The binder, a nanobody, covered a surface of a bacterial divalent cation tolerance protein where a helix runs into a loop beside strands bearing aromatic and acidic side chains. Plausible as they may seem, all structures and binding effects here were predicted, never measured.

Target sequence: MNIIVYTTCPNEEVARTISHKVVTERLAACVHRHQAGTSVYEWEGRVEEDSEILLMIKTKEKLYEPLEAAILEAHPYDVPEIIAVSIDNGLAAYLRWIDHLD

Starting nanobody: QVQLVESGGGLVQAGGSLRLSCAASGYTSSSKTIGWFRQAPGKEREGVAAMNWITGYTLYADSVKGRFTISRDKGKNTVYLQMDSLKPEDTATYYCAAARRFRSHIEILQWGQGTQVTVSS

A model of the two together, with the target as the first chain:
Amino acid sequence: MNIIVYTTCPNEEVARTISHKVVTERLAACVHRHQAGTSVYEWEGRVEEDSEILLMIKTKEKLYEPLEAAILEAHPYDVPEIIAVSIDNGLAAYLRWIDHLD
Amino acid sequence: QVQLVESGGGLVQAGGSLRLSCAASGYTSSSKTIGWFRQAPGKEREGVAAMNWITGYTLYADSVKGRFTISRDKGKNTVYLQMDSLKPEDTATYYCAAARRFRSHIEILQWGQGTQVTVSS
Repeated sequence: MNIIVYTTCPNEEVARTISHKVVTERLAACVHRHQAGTSVYEWEGRVEEDSEILLMIKTKEKLYEPLEAAILEAHPYDVPEIIAVSIDNGLAAYLRWIDHLD
Repeated sequence: QVQLVESGGGLVQAGGSLRLSCAASGYTSSSKTIGWFRQAPGKEREGVAAMNWITGYTLYADSVKGRFTISRDKGKNTVYLQMDSLKPEDTATYYCAAARRFRSHIEILQWGQGTQVTVSS
């Protein structure tokens, strides 16, 4: 089962560090690093905006737990966004490429 | 429970240096941020510097950038604030705090008792 894991970073330095860490440690096949966007959310009764960089991480479901741990080791937030979605369909050769992670 | 003990405060002349220590015990995985705050008499308590204990990522208030350095010694469970080029306006009670960072926000979980820093002109 292949998944996409999303996490958001406060700046490009953090985004780069996490991207390289998870690929180098073979916890993800690929990370696509988005341009900075705006996160909008409620905090203590007010609507807030932060500039953040989204990482789109492709991996195997069985690697989710060690991937989450690796992100937490490098993420400056105590409670970062880390969420996963299943890949229901995809190009078979691409999905097999993801599956070759140990 | 996290317990925080500050030390290293004192009297120093302007232009001098001081190193504050914050010894922490009872660390938890959900509280990765340790910060330094300060409060001058009659003023609000303000953030000075913060560090994610695990990642080493740091934040500094603009008023102290380039003069103050936060660091850690994992072996001693201690966070330090090296204060160089001190100015009279740095005079305050300095507090260590255990905190939780959510995006740009810091939630204080536990305050230390405080240590006095006085900078004479």

Residues are numbered sequentially along each chain, without an antibody numbering scheme. Every edit was made in the binder, starting from the parent, meaning the best design so far.

## Variant 1: positions 31, 32 and 54

The edits were serine 31 to arginine, lysine 32 to tyrosine and isoleucine 54 to lysine. Ser31 had grazed target Asp78, Lys32 had hydrogen-bonded to Asp78 and the Leu72 backbone, and Ile54 had rested on target Glu73. Against the parent, predicted binding was about unchanged. Arg31 bonded to the target backbone at Leu72, His75, Tyr77 and Asp78, Tyr32 kept only its backbone bond to Asp78, and Lys54 still met Glu73. Gains and losses may have cancelled.

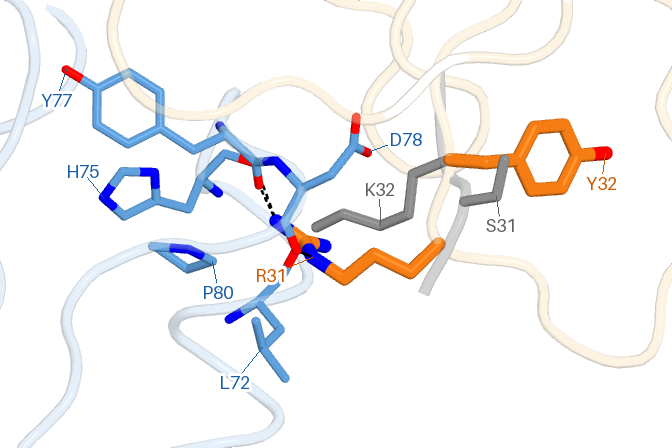
Serine 31 to arginine and lysine 32 to tyrosine near target Leu72 and Asp78, with the old binder overlaid on the new pose, old side chains gray, new ones orange and target residues blue. Throughout, dashed lines are the polar contacts of just the one model drawn; the discussion ignores those that don't recur across predictions.

## Variant 2: positions 55 and 104

Threonine 55 went to histidine and serine 104 to glutamate. Thr55 had lain against target Ala74 and His75, while Ser104 had hydrogen-bonded to target Asp50. Predicted affinity went down. No reliable pose emerged; repulsion between the glutamate and Asp50 was plausible, though neither edit was isolated.

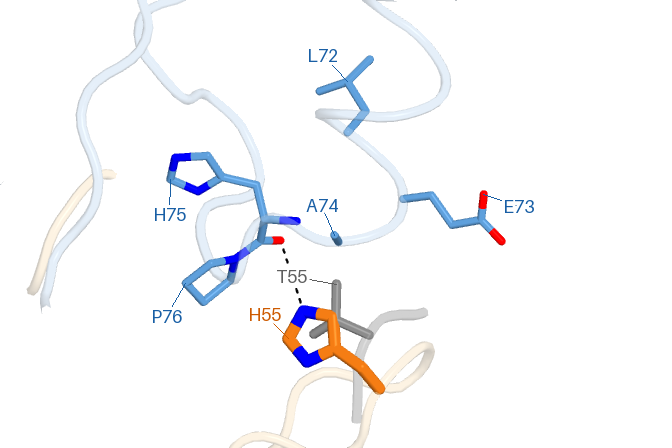
Threonine 55 to histidine beside target Ala74 and His75.

## Variant 3: position 29

The edit was serine 29 to aspartate, at a CDR1 position without lasting target contact. The computed outcome was a wash. The aspartate also stayed clear, probably too distant for its charge to matter.

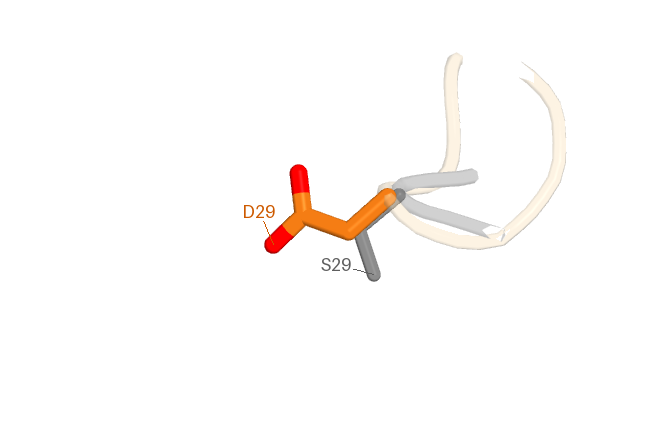
Serine 29 to aspartate, with no target residue near enough to draw.

## Variant 4: positions 101, 102 and 104

CDR3 took arginine 101 to asparagine, phenylalanine 102 to isoleucine and serine 104 to leucine. Arg101 had packed against target Pro76 and Tyr77 and paired backbones with Asp78 and Val79. Phe102 had touched target Tyr41, Trp43 and Val79, and Ser104 had bonded to Asp50. This binder was predicted to engage far less tightly than the parent. Its placement was uncertain, perhaps because packing and polar contacts were disturbed together.

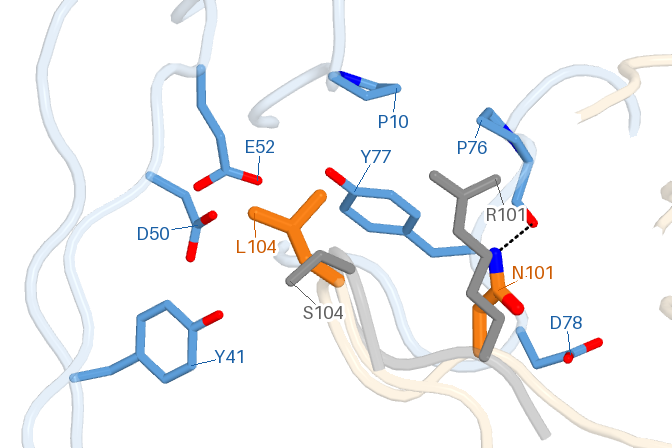
Arginine 101 to asparagine and serine 104 to leucine near target Asp50, Pro76 and Tyr77.

## Variant 5: positions 52, 55 and 99

Next came asparagine 52 to phenylalanine, threonine 55 to asparagine and alanine 99 to histidine. On the target, Asn52 had bonded to the Pro76 backbone, Thr55 had touched Ala74 and His75, and Ala99 had brushed Asp78. The combination badly hurt predicted binding. No dependable pose was found. Phenylalanine cannot make asparagine's side-chain hydrogen bond, but any of the edits might have contributed.

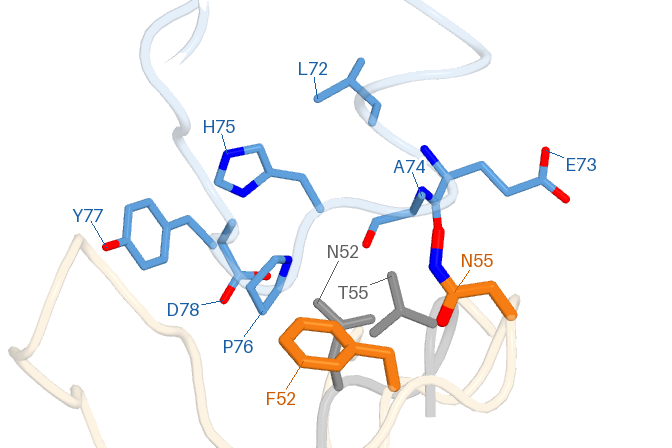
Asparagine 52 to phenylalanine and threonine 55 to asparagine along target Leu72 to Asp78.

## Variant 6: position 104

Serine 104 to histidine replaced a residue whose backbone and side chain both bonded to target Asp50. Against the parent, the edit left predicted binding much the same. His104 kept a bond to Asp50, which may have sufficed, although binder Phe102 lost target Val79 and binder Arg103 lost its salt bridge to target Glu81.

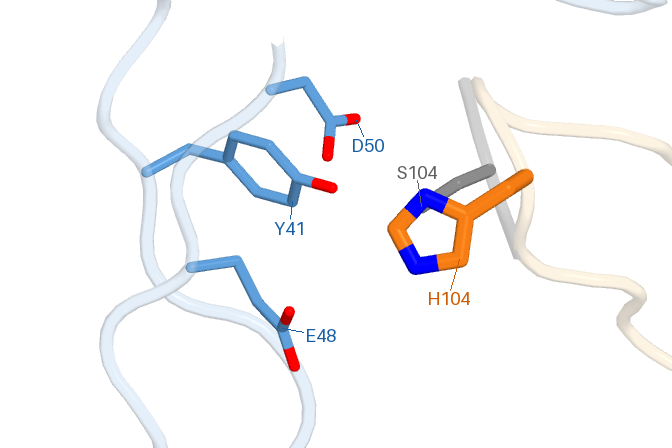
Serine 104 to histidine near target Tyr41, Glu48 and Asp50.

## Variant 7: position 103

The edit was arginine 103 to valine. Arg103 had packed among target Tyr41, Asp50, Glu52 and Tyr77, forming salt bridges with Glu52 and Glu81. Predicted affinity fell. The pose became uncertain, probably because a short, neutral side chain could neither reach the acids nor offset their charge.

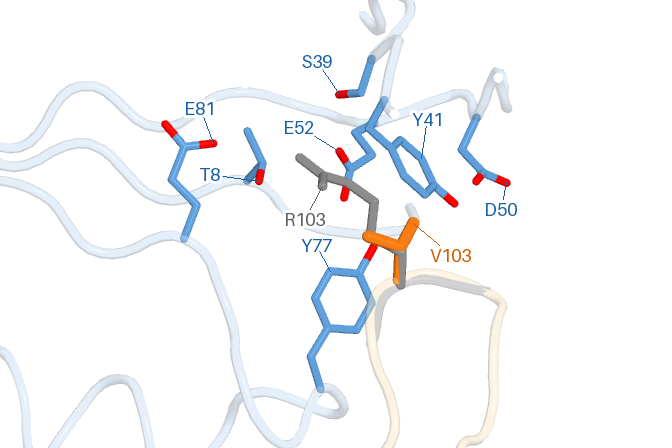
Arginine 103 to valine among target Tyr41, Asp50, Glu52, Tyr77 and Glu81.

## Variant 8: position 55

Threonine 55 to asparagine was made alone, where Thr55 had packed against target Ala74 and His75. The computed outcome was a gain, and this variant became the parent. Asn55 hydrogen-bonded to the target backbone at Glu73 and His75. A helix end exposes carbonyl oxygens, which likely suited the amide. The gain came despite binder Arg103 losing its bridge to target Glu81.

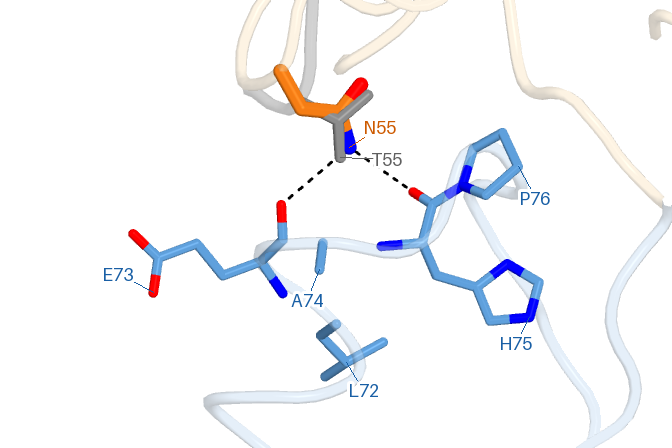
Threonine 55 to asparagine beside target Glu73, Ala74 and His75.

## Variant 9: position 99

Alanine 99 to histidine enlarged a CDR3 residue that only skimmed target Asp78. The resulting binder was predicted to hold far less tightly than the parent. His99 gained no real contact, and binder Asn52 and Arg101 both lost target Pro76, although Arg103 regained Glu81. The added bulk may have displaced neighbouring binder loops, which could also help explain variant 5.

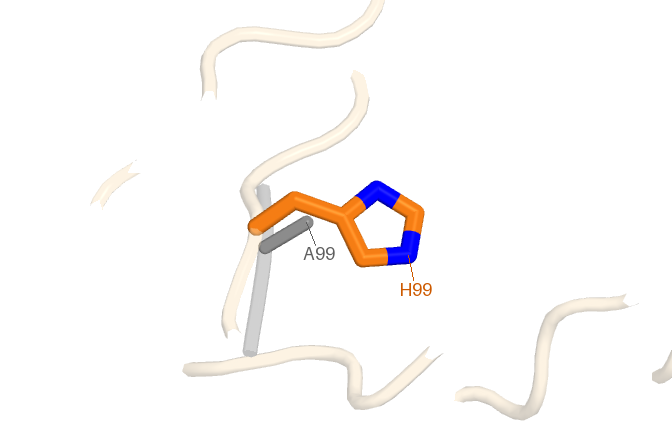
Alanine 99 to histidine, with no target residue within drawing range.

## Variant 10: positions 30 and 57

Serine 30 went to glycine and tyrosine 57 to tryptophan. Ser30 had no stable contact, while Tyr57 had rested on target Val14 and Pro76. The pair helped predicted binding and was carried forward. Gly30 grazed target Asp78. Trp57 kept the tyrosine's partners, reached target Glu13 and Thr17, and bonded to the Ala74 backbone. The broader ring may have helped, but the edits were not separated.

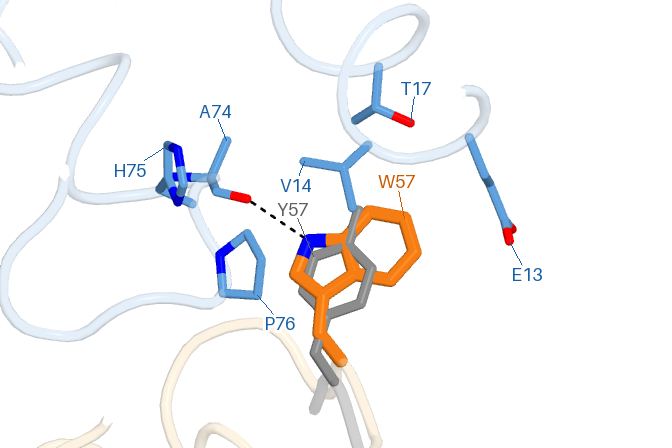
Tyrosine 57 to tryptophan near target Glu13, Val14, Thr17, Ala74 and Pro76.

## Variant 11: positions 55, 57 and 105

The edits were asparagine 55 to threonine, tryptophan 57 to tyrosine and histidine 105 to asparagine. Asn55 had bonded to the target backbone from Glu73 to His75, Trp57 had covered the patch around Val14, and His105 had touched target Tyr41, Trp43 and Glu48. Against the parent, this was predicted to be a much poorer binder. Thr55 merely touched Ala74. Tyr57 retained Val14 and Pro76 and bonded to target Asn11, while Asn105 kept a bond to Tyr41 but packed only on Trp43. Losing the Asn55 bonds probably contributed, given variant 8.

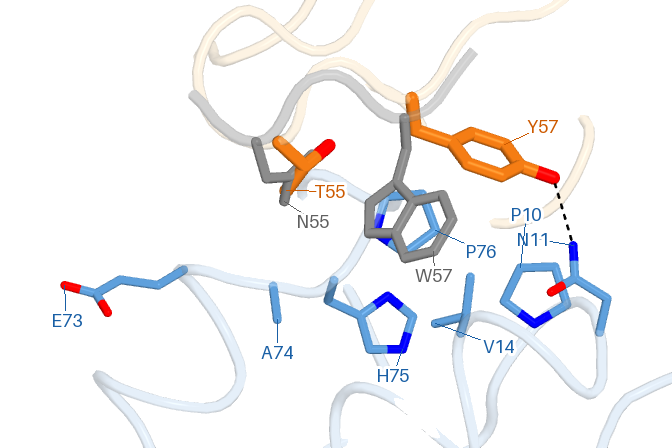
Asparagine 55 to threonine and tryptophan 57 to tyrosine near target Asn11, Val14, Ala74 and Pro76.

## Variant 12: positions 57, 102 and 108

This variant combined tryptophan 57 to tyrosine, phenylalanine 102 to tryptophan and isoleucine 108 to proline. Trp57 had spanned target Glu13, Val14, Thr17 and Pro76, Phe102 had met target Tyr41, Trp43 and Val79, and Ile108 had no steady partner. Predicted affinity rose, making this the parent. Tyr57 touched just Val14 and Pro76, Trp102 just Trp43 and Val79, and Pro108 stayed clear. These reduced contacts did not explain the gain. A better ring fit or a stiffer CDR3 was possible.

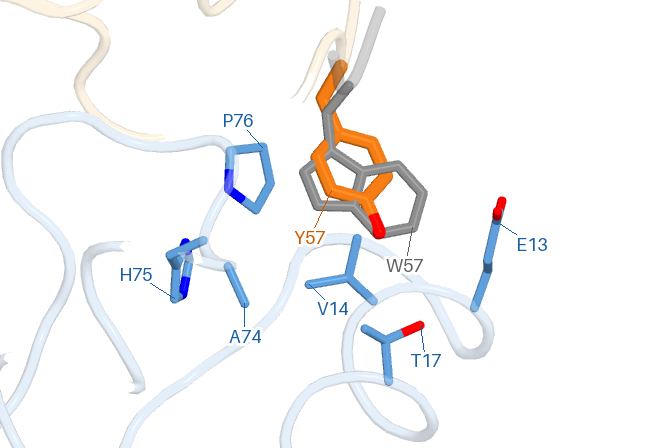
Tryptophan 57 to tyrosine near target Glu13, Val14, Thr17 and Pro76.

## Variant 13: positions 55, 57 and 100

Asparagine 55 went to isoleucine, tyrosine 57 to leucine and arginine 100 to threonine. On the target, Asn55 had bonded to the Glu73 and His75 backbone, Tyr57 had covered Val14 and Pro76, and Arg100 had leaned on Asp78. The computed outcome was a large loss. No convincing pose remained, perhaps because an amide, a ring and a positive charge vanished together.

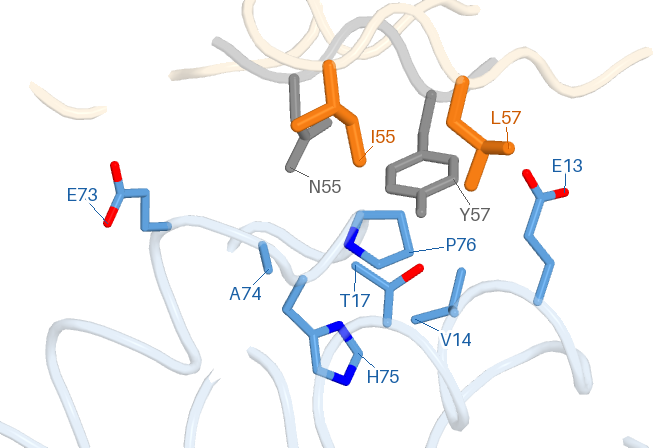
Asparagine 55 to isoleucine and tyrosine 57 to leucine near target Val14, Glu73, His75 and Pro76.

## Variant 14: positions 31, 99 and 102

The edits were serine 31 to histidine, alanine 99 to asparagine and tryptophan 102 to phenylalanine. Ser31 and Ala99 had brushed target Asp78, and Trp102 had packed against target Trp43 and Val79. This binder was expected to engage far more weakly than the parent. His31 made no lasting contact, Asn99 still only grazed Asp78, and Phe102 exchanged Val79 for target Tyr41. Crowding at position 99 would fit variant 9, though the smaller ring at 102 may also have mattered.

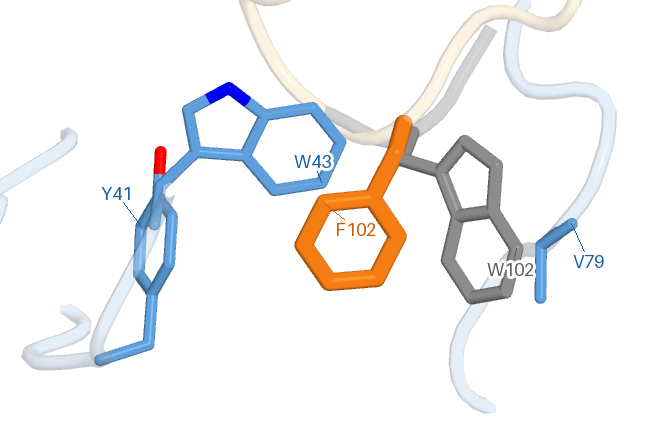
Tryptophan 102 to phenylalanine beside target Tyr41, Trp43 and Val79.

## Variant 15: position 32

Next was lysine 32 to arginine, where Lys32 had bonded to the target Leu72 backbone and, through its own backbone, to Asp78. The edit made little difference to predicted binding. Arg32 kept both bonds and also reached the target Tyr77 backbone, suggesting that either long, basic side chain served.

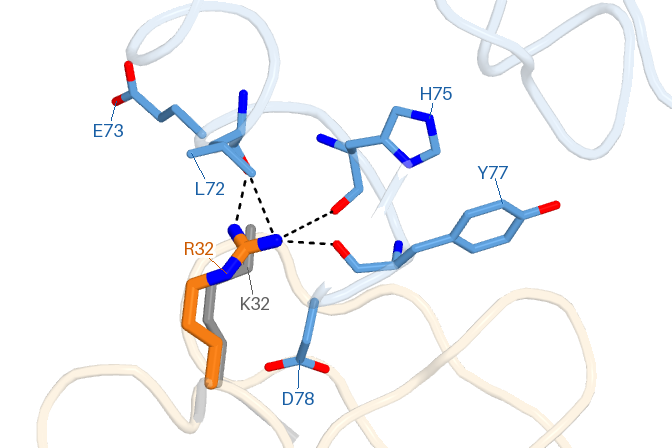
Lysine 32 to arginine near target Leu72, Tyr77 and Asp78.

## Variant 16: position 33

Threonine 33 to glutamate replaced a hydroxyl that had hydrogen-bonded to target Asp78. Against the parent, the edit left a far poorer binder in prediction. Glu33 put its negative charge beside Asp78, and binder Asn52 lost its bonds to the target His75 and Pro76 backbone. Repulsion probably unsettled this part of the interface.

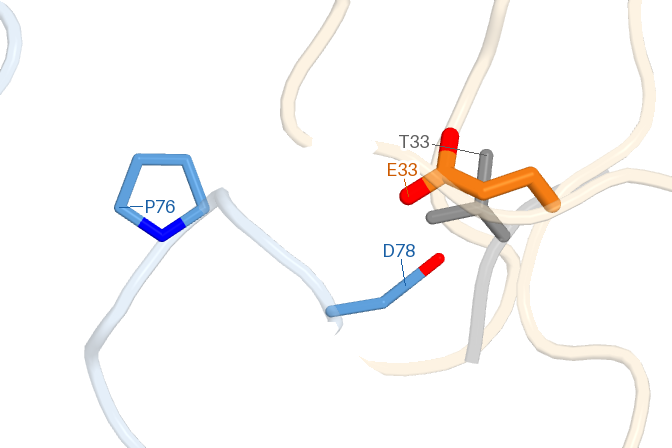
Threonine 33 to glutamate beside target Pro76 and Asp78.

## Variant 17: positions 29 and 32

Serine 29 to aspartate was paired with lysine 32 to arginine. Ser29 had no steady partner, and Lys32 had bonded to target Leu72 and Asp78. Predicted affinity stayed about the same. Asp29 remained clear and Arg32 reproduced the lysine's bonds, consistent with each edit's neutral result alone.

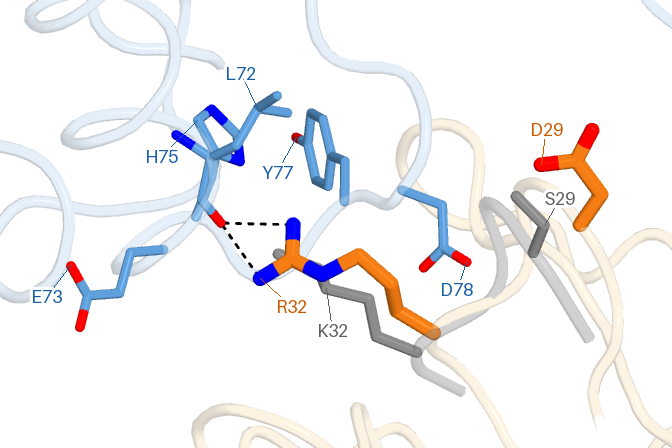
Serine 29 to aspartate and lysine 32 to arginine, shown with target Leu72, Tyr77 and Asp78.

## Variant 18: positions 32, 55 and 105

The edits were lysine 32 to arginine, asparagine 55 to glycine and histidine 105 to lysine. On the target, Lys32 had bonded to Leu72 and Asp78, Asn55 to Glu73 and His75, and His105 to Tyr41 while packing on Trp43 and Glu48. The computed outcome was a loss. Arg32 and Lys105 formed salt bridges with Asp78 and Glu48 respectively, but Gly55 lost contact and Lys105 let go of Tyr41. The missing hydrogen bonds may have outweighed the new charge pairs.

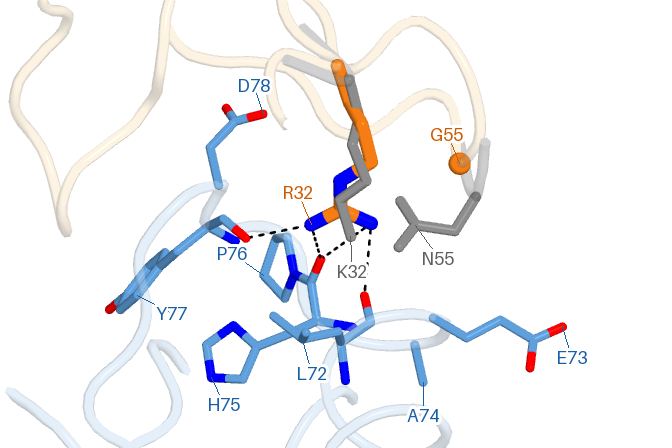
Lysine 32 to arginine and asparagine 55 to glycine along target Leu72 to Asp78.

## Variant 19: position 30

Glycine 30 to arginine altered a residue that had just brushed target Asp78. This binder was predicted to engage about as tightly as the parent. Arg30 found no steady partner, suggesting that the position mattered little to the interface.

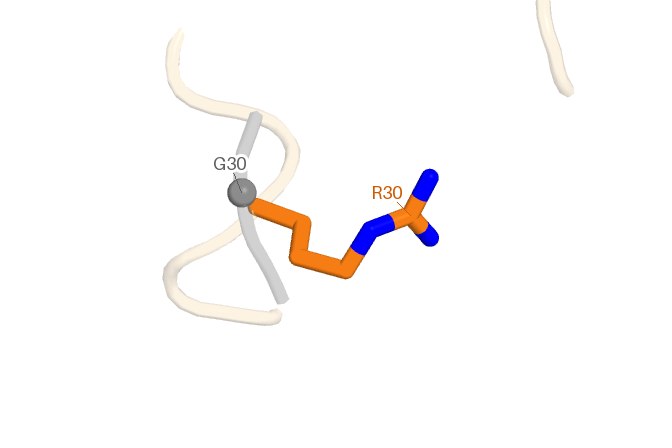
Glycine 30 to arginine, with no target residue close enough to show.

## The resulting design

Variant 12 was best overall, with a confidently modelled interface and far better predicted binding than the start. It carried serine 30 to glycine, threonine 55 to asparagine, phenylalanine 102 to tryptophan and isoleucine 108 to proline.

Final sequence: QVQLVESGGGLVQAGGSLRLSCAASGYTSGSKTIGWFRQAPGKEREGVAAMNWINGYTLYADSVKGRFTISRDKGKNTVYLQMDSLKPEDTATYYCAAARRWRSHIEPLQWGQGTQVTVSS

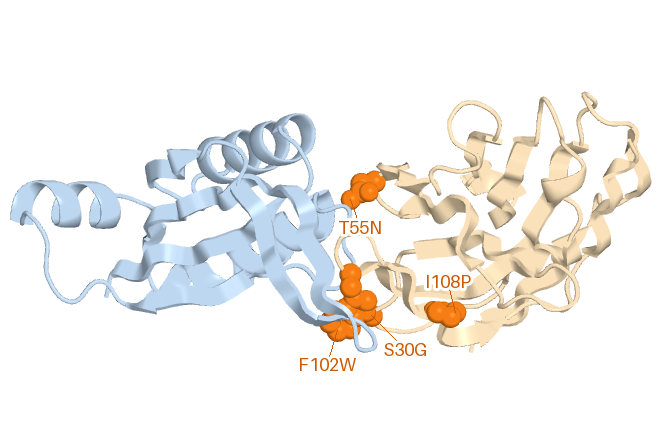
The whole final complex, target pale blue and binder pale orange, with side chains that differ from the start as orange spheres.

## What the target wanted

The predictions favored hydrogen-bond donors along the target's helix end and loop: binder Asn55 for the Glu73 and His75 backbone, Asn52 for His75 and Pro76, lysine or arginine at 32 for Leu72, and Thr33 for Asp78. Binder Arg101 paired its backbone with that same loop.

On the target's strands, they favored binder Arg103 against Glu52 and serine or histidine at 104 beside Asp50. Aromatic binder residues supplied packing: tyrosine or tryptophan at 57 over target Val14 and Pro76, Trp102 on Trp43 and Val79, and His105 against Tyr41 and Trp43. These ring preferences were less certain, since none was tested alone.

The predictions argued against an acid at binder position 33 and possibly 104, enlarging Ala99, or giving up Arg103 or Asn55. Positions 29 and 30 tolerated change, and extra contacts or salt bridges did not by themselves ensure better predicted binding.